The target is a HypC/HybG/HupF family hydrogenase formation chaperone from Bacteroidota.

Target sequence: MCLSLPARVLKVEGDMAEVSVGGAVFRAGIQMVEDLRPGDYILLHAGFAIAKMKEDEALETLRLLNEIEASGSGTGKAGPGDDTGGRA

Starting binder sequence: PSADQRRRLRRVLRVAREEEAKLRGEDRAMMRTLGDSLRRLIRAGEATMANVERVWRELQAEHPGADQEDAEAPYLLALHVLQ

Backbone model:
Amino acid sequence: MCLSLPARVLKVEGDMAEVSVGGAVFRAGIQMVEDLRPGDYILLHAGFAIAKMKEDEALETLRLLNEIEASGSGTGKAGPGDDTGGRA
Amino acid sequence: PSADQRRRLRRVLRVAREEEAKLRGEDRAMMRTLGDSLRRLIRAGEATMANVERVWRELQAEHPGADQEDAEAPYLLALHVLQ
Repeated sequence: MCLSLPARVLKVEGDMAEVSVGGAVFRAGIQMVEDLRPGDYILLHAGFAIAKMKEDEALETLRLLNEIEASGSGTGKAGPGDDTGGRA
Repeated sequence: PSADQRRRLRRVLRVAREEEAKLRGEDRAMMRTLGDSLRRLIRAGEATMANVERVWRELQAEHPGADQEDAEAPYLLALHVLQ
């Protein structure tokens, strides 16, 4: 089962966006959402932005995930990279 | 599926079509089959979790030589929309 992670949009180029998860940069397809802009928060799943998130919800989720990761095993991300590759 | 779910599934079809155009050979054929199957389920009002999972299993069996990771993303997107 693929995991979903909150991410912040850094920039949008065509059908792709660069997004940040804990400071690491990934590329995500944006066809599943509309009107995505830099600074928006999204839920990243299978290499795509699958929903927009409210900032407070995203930051709280990231805070909780960072606490879990710092105290134990974190969640993995689907095959991320600098490139537009396989989208998870 | 609800009207909103059907709308979102059509976006998954667009993703599958766009990804298919980047592929070749058996990888492209597998993606095309996934898109065709999802389209048929959506049009018939039969796009349920169980039916999409069945399509995926059949697709994997029909295309053993394909890099199934390419088709897995649209499949997972469809499941997400339907859950």

Every structure and outcome here is a prediction, and none comes from measurement.

Problem 1. In binder helix 4, Ala73 grazes target Ala46 and Phe48, Leu77 rests on Phe48, and His80 on Ile50. What do A73M, L77G and H80S do together?

Solution. The variant comes out ahead in the prediction and becomes the running best. Met73 lies against target Met32 and Phe48, while Gly77 and Ser80 make little contact. The binder shifts: its Arg7 pairs with target Glu34, Val15 reaches Met32 and Glu19 reaches Phe48, though Arg8 and Glu18 lose hydrogen bonds. The smaller side chains may allow better seating, but no replacement can be credited individually.

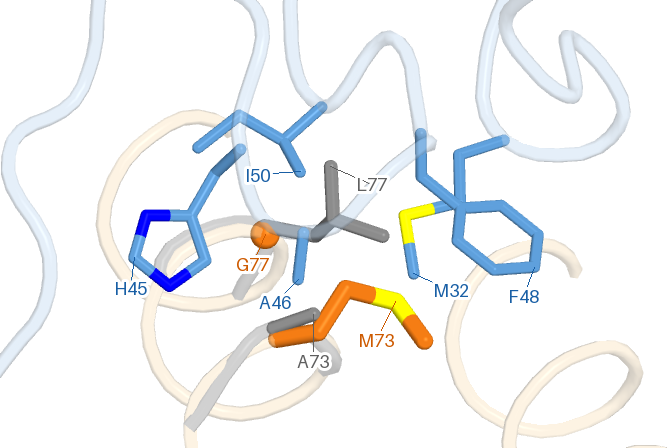
A73M and L77G near target Met32, Phe48 and Ile50, with old side chains gray, new ones orange and target residues blue. The close-ups each come from a single predicted structure, whose polar contacts are dashed; some don't hold up in repeat predictions, and the text doesn't count them.

Problem 2. Binder Pro74, in helix 4, brushes target Met32. How does P74F fare?

Solution. Predicted binding is reduced. Phe74 presses on Met32, but binder Val15 loses target Phe48, so the ring may disturb neighbouring packing.

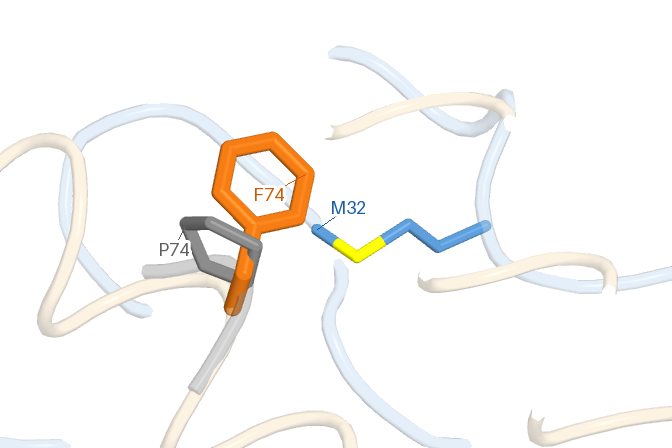
P74F beside target Met32.

Problem 3. Binder Gly77 has only glancing contact with target Ile50. What follows from G77Y?

Solution. The variant underperforms badly in silico, and no reliable complex emerges. A bulky, rigid ring probably cannot fit between helix 4 and the target here.

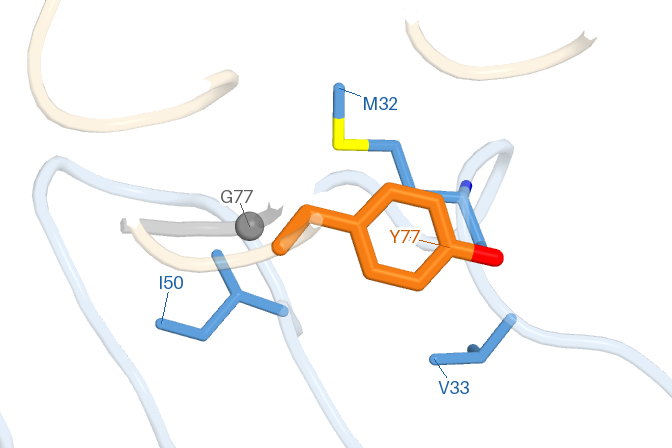
G77Y with target Met32, Val33 and Ile50.

Problem 4. Binder Met73 lies against target Met32 and Phe48. What does the reversion M73A do?

Solution. Predicted binding improves, and this becomes the running best. Ala73 keeps Phe48, while binder Pro74 settles onto Met32. A methyl group seems sufficient, which suggests that the earlier gain came from the replacements at 77 and 80.

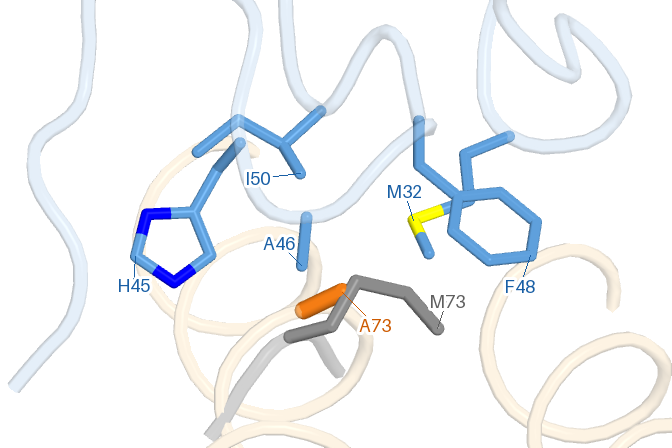
M73A near target Met32 and Phe48.

Problem 5. With Ala73 restored, binder Pro74 rests on target Met32. How does P74F fare in this setting?

Solution. Predicted binding is essentially unchanged, and Pro74 stays. Phe74 reaches both Met32 and Phe48, but binder Val15 again loses Phe48. The smaller neighbour may leave room for the ring, which still seems only to trade contacts.

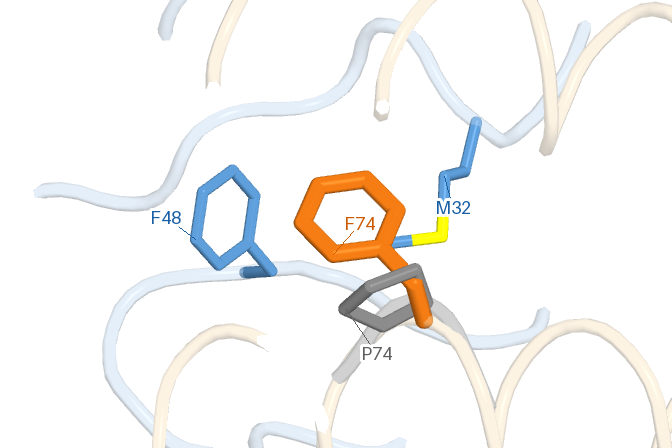
P74F with target Met32 and Phe48.

Problem 6. Binder Val15, in helix 1, sits against target Gln31, Met32 and Phe48. In helix 4, Glu69 touches target Cys2, while Glu72 contacts Met1 and hydrogen-bonds to His45 and the Cys2 backbone. What do V15A, E69Q and E72V do?

Solution. The variant falls far behind in the prediction, with no dependable binding arrangement. Alanine offers less hydrophobic surface, and valine cannot make glutamate's side-chain hydrogen bonds. Either loss could matter, as could the charge removed at 69.

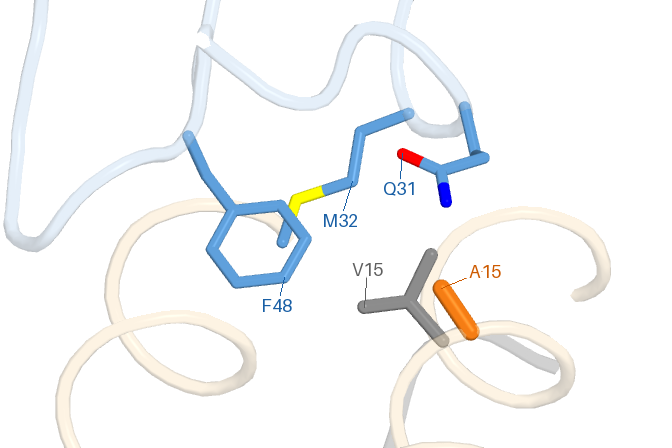
V15A, overlaid on the running best's pose, with target Gln31, Met32 and Phe48.

Problem 7. Binder Glu19, in helix 1, leans on target Phe48, and Leu76, in helix 4, on His45 and Ile50. What is the effect of E19R with L76H?

Solution. Predicted binding drops sharply. Arg19 keeps Phe48, but His76 retains only His45, and binder Glu72 and Pro74 also lose packing. A polar ring may suit Ile50 poorly, although the charge reversal at 19 could contribute.

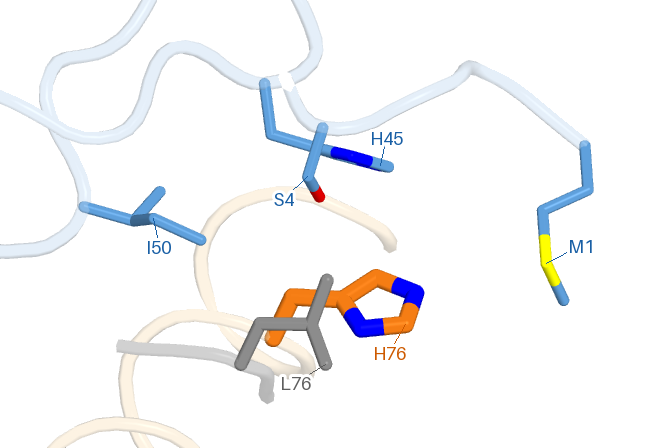
L76H with target Met1, Ser4, His45 and Ile50.

Problem 8. Binder Arg8, in helix 1, only skims target Glu34. What happens with R8Y?

Solution. The variant lands far behind in the prediction, and its placement on the target is uncertain. The faint original contact does not explain this. Positive charge near Glu34 may matter, or the ring may be hard to accommodate.

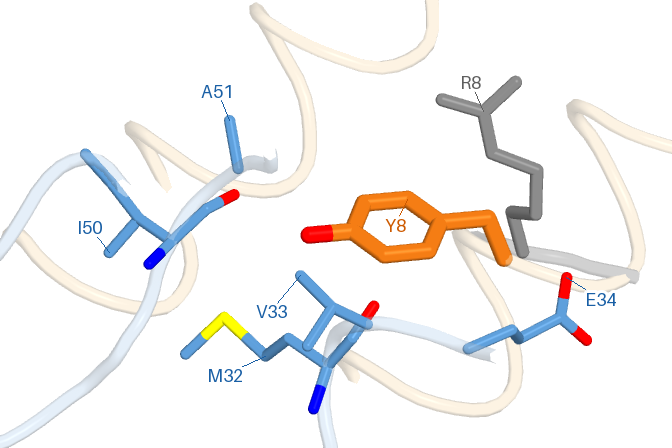
R8Y, overlaid on the running best's pose, near target Met32, Glu34 and Ile50.

Problem 9. Binder Arg11, in helix 1, forms a salt bridge with target Glu34 and hydrogen-bonds to the backbone of Gln31 and Val33. Binder Val15 meets Gln31, Met32 and Phe48, and Gly77 grazes Met32 and Ile50. How do R11M, V15A and G77P fare?

Solution. They underperform heavily in silico, yielding no trustworthy complex. Methionine lacks arginine's charge and hydrogen-bond donors, alanine shortens a packing side chain, and proline can distort a helix. Their separate effects are unresolved.

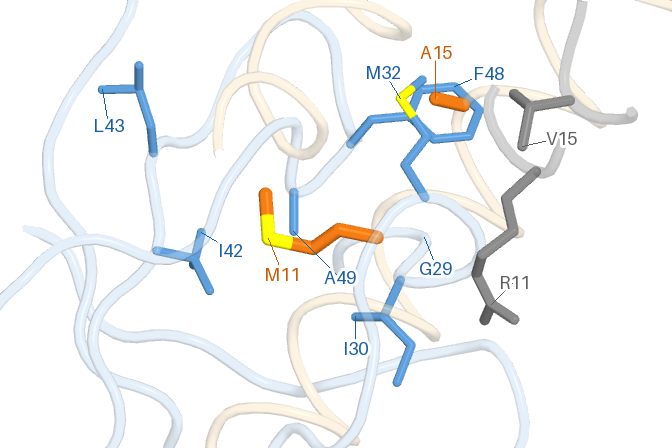
R11M and V15A, overlaid on the running best's pose, near target Ile30, Met32 and Phe48.

Problem 10. Binder Glu19 leans on target Phe48. What does E19I do?

Solution. The prediction stays about level, so Glu19 remains. Ile19 also meets Phe48, while binder Pro74 loses Met32. Negative charge appears dispensable here.

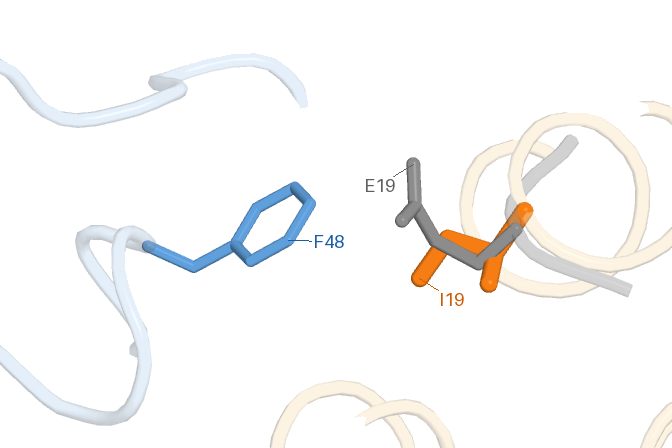
E19I beside target Phe48.

Problem 11. At the same contact between binder Glu19 and target Phe48, what does E19M do?

Solution. This variant comes out behind in the prediction. Its contacts resemble those with isoleucine and do not explain the difference. Greater hydrophobicity alone seems to bring no benefit.

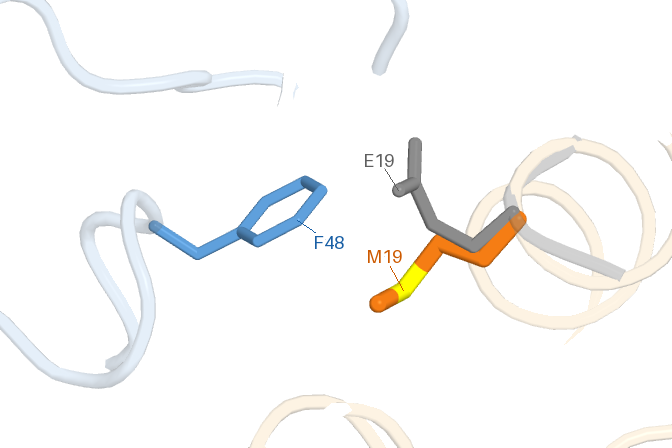
E19M beside target Phe48, with the old binder overlaid on the new pose.

Problem 12. Binder Ala16, in helix 1, has no consistent contact with the target. How does A16L fare?

Solution. It outperforms the running best in silico and takes its place. Leu16 has no consistent target contact either, and binder Pro74 loses Met32. The gain may be indirect, perhaps through firmer packing within the binder.

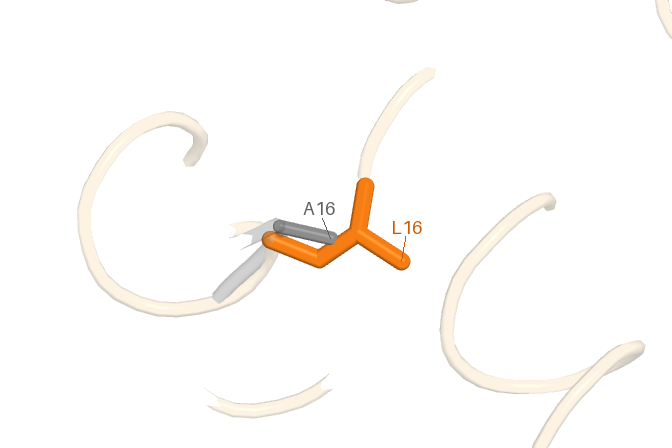
A16L, with no target residue near enough to draw.

Problem 13. Binder Arg7, in helix 1, makes a salt bridge with target Glu34, and Ala73 touches Phe48. What do R7K and A73L do?

Solution. Predicted binding is reduced. Lys7 hardly reaches Glu34. Leu73 spreads over target Met32, His45 and Phe48, but binder Glu72 loses its hydrogen bond to His45 and Leu76 loses Ile50. Crowding at 73, the lost salt bridge or both may be responsible.

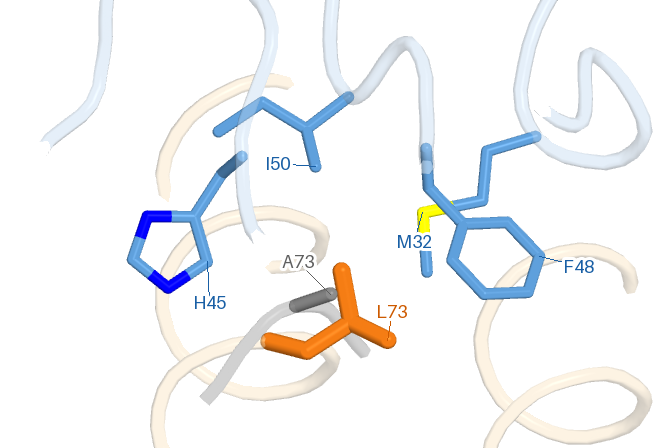
A73L with target Met32, His45, Phe48 and Ile50.

Problem 14. Binder Gly77 grazes target Met32 and Ile50, and Ser80 grazes Ile50 and Ala51. What follows from G77A and S80H?

Solution. The pair comes out ahead in the prediction and is carried forward. Ala77 nestles against Met32 and Ile50, and His80 against target Leu43 and Ala51. Alanine plausibly fills a small gap and steadies the helix, while histidine covers more of the target's strands. Their individual shares are unknown.

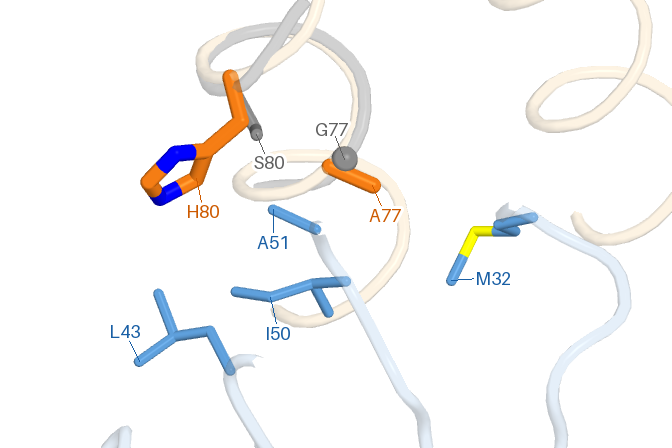
G77A and S80H with target Met32, Leu43, Ile50 and Ala51.

Problem 15. Binder Arg7 pairs with target Glu34, Val15 meets Gln31, Met32 and Phe48, and Ala73 touches Phe48. How do R7K, V15A and A73M fare?

Solution. Predicted binding is greatly reduced. Lys7 loses the salt bridge and Ala15 loses Phe48. Binder Met73, Arg11 and Pro74 gain packing on Met32, but Val12 and Ala77 lose theirs. Each trial containing V15A falls far behind, which suggests that valine matters, though it is never replaced alone.

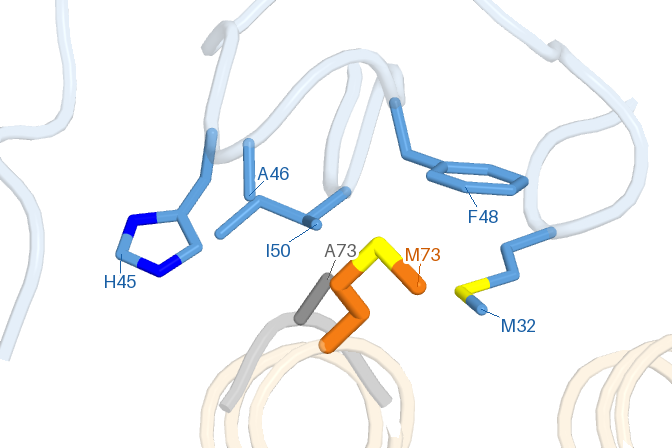
A73M near target Met32, His45 and Phe48.

Problem 16. Binder Val12, in helix 1, rests on target Met32, while Asp27, in helix 2, has no lasting target contact. What do V12I and D27N do?

Solution. Predicted binding is about the same, and neither is kept. Ile12 holds Met32, which binder Arg11 now also touches, and Asn27 still makes no steady contact. Both conservative replacements seem tolerated.

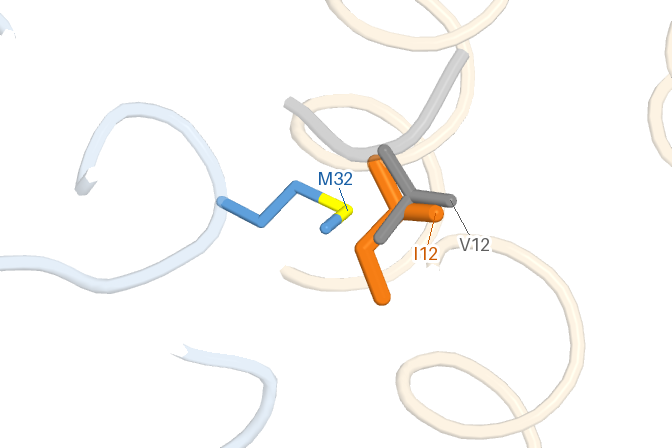
V12I beside target Met32.

The best design overall comes from trial 14. It differs from the start only by A16L and L77A, yet comes out far ahead in the prediction, with a confidently modelled interface.

Final binder sequence: PSADQRRRLRRVLRVLREEEAKLRGEDRAMMRTLGDSLRRLIRAGEATMANVERVWRELQAEHPGADQEDAEAPYLAALHVLQ

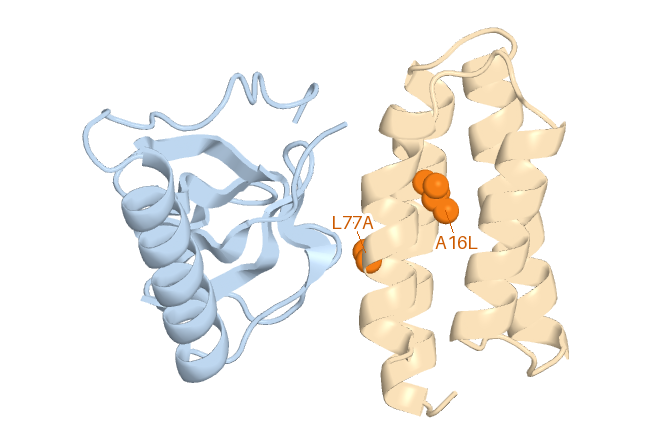
The whole final complex, with the target pale blue, the binder pale orange and side chains that differ from the start as orange spheres.

Against this target, the predictions favor compact hydrophobic side chains from helices 1 and 4 around target Met32, Phe48 and Ile50: Val or Ile at binder position 12, Val at 15, Ala at 73 and 77, and Leu at 76. Binder His80 extends this surface to target Leu43 and Ala51, position 19 accepts Glu or Ile beside Phe48, and Leu16 appears to help indirectly.

The favored design also has polar anchors. Binder Arg7 and Arg11 pair with target Glu34, with Arg8 nearby; Arg11 hydrogen-bonds to the Gln31 backbone, and binder Glu72 to target His45.

The predictions argue against Tyr at binder positions 8 and 77 and Met at 19 and 73, and show no benefit from Phe at 74. Less certainly, since these replacements come only in groups, they discourage Lys7, Ala15, Leu73, His76, Pro77 and removal of the polar side chains at 11 and 72.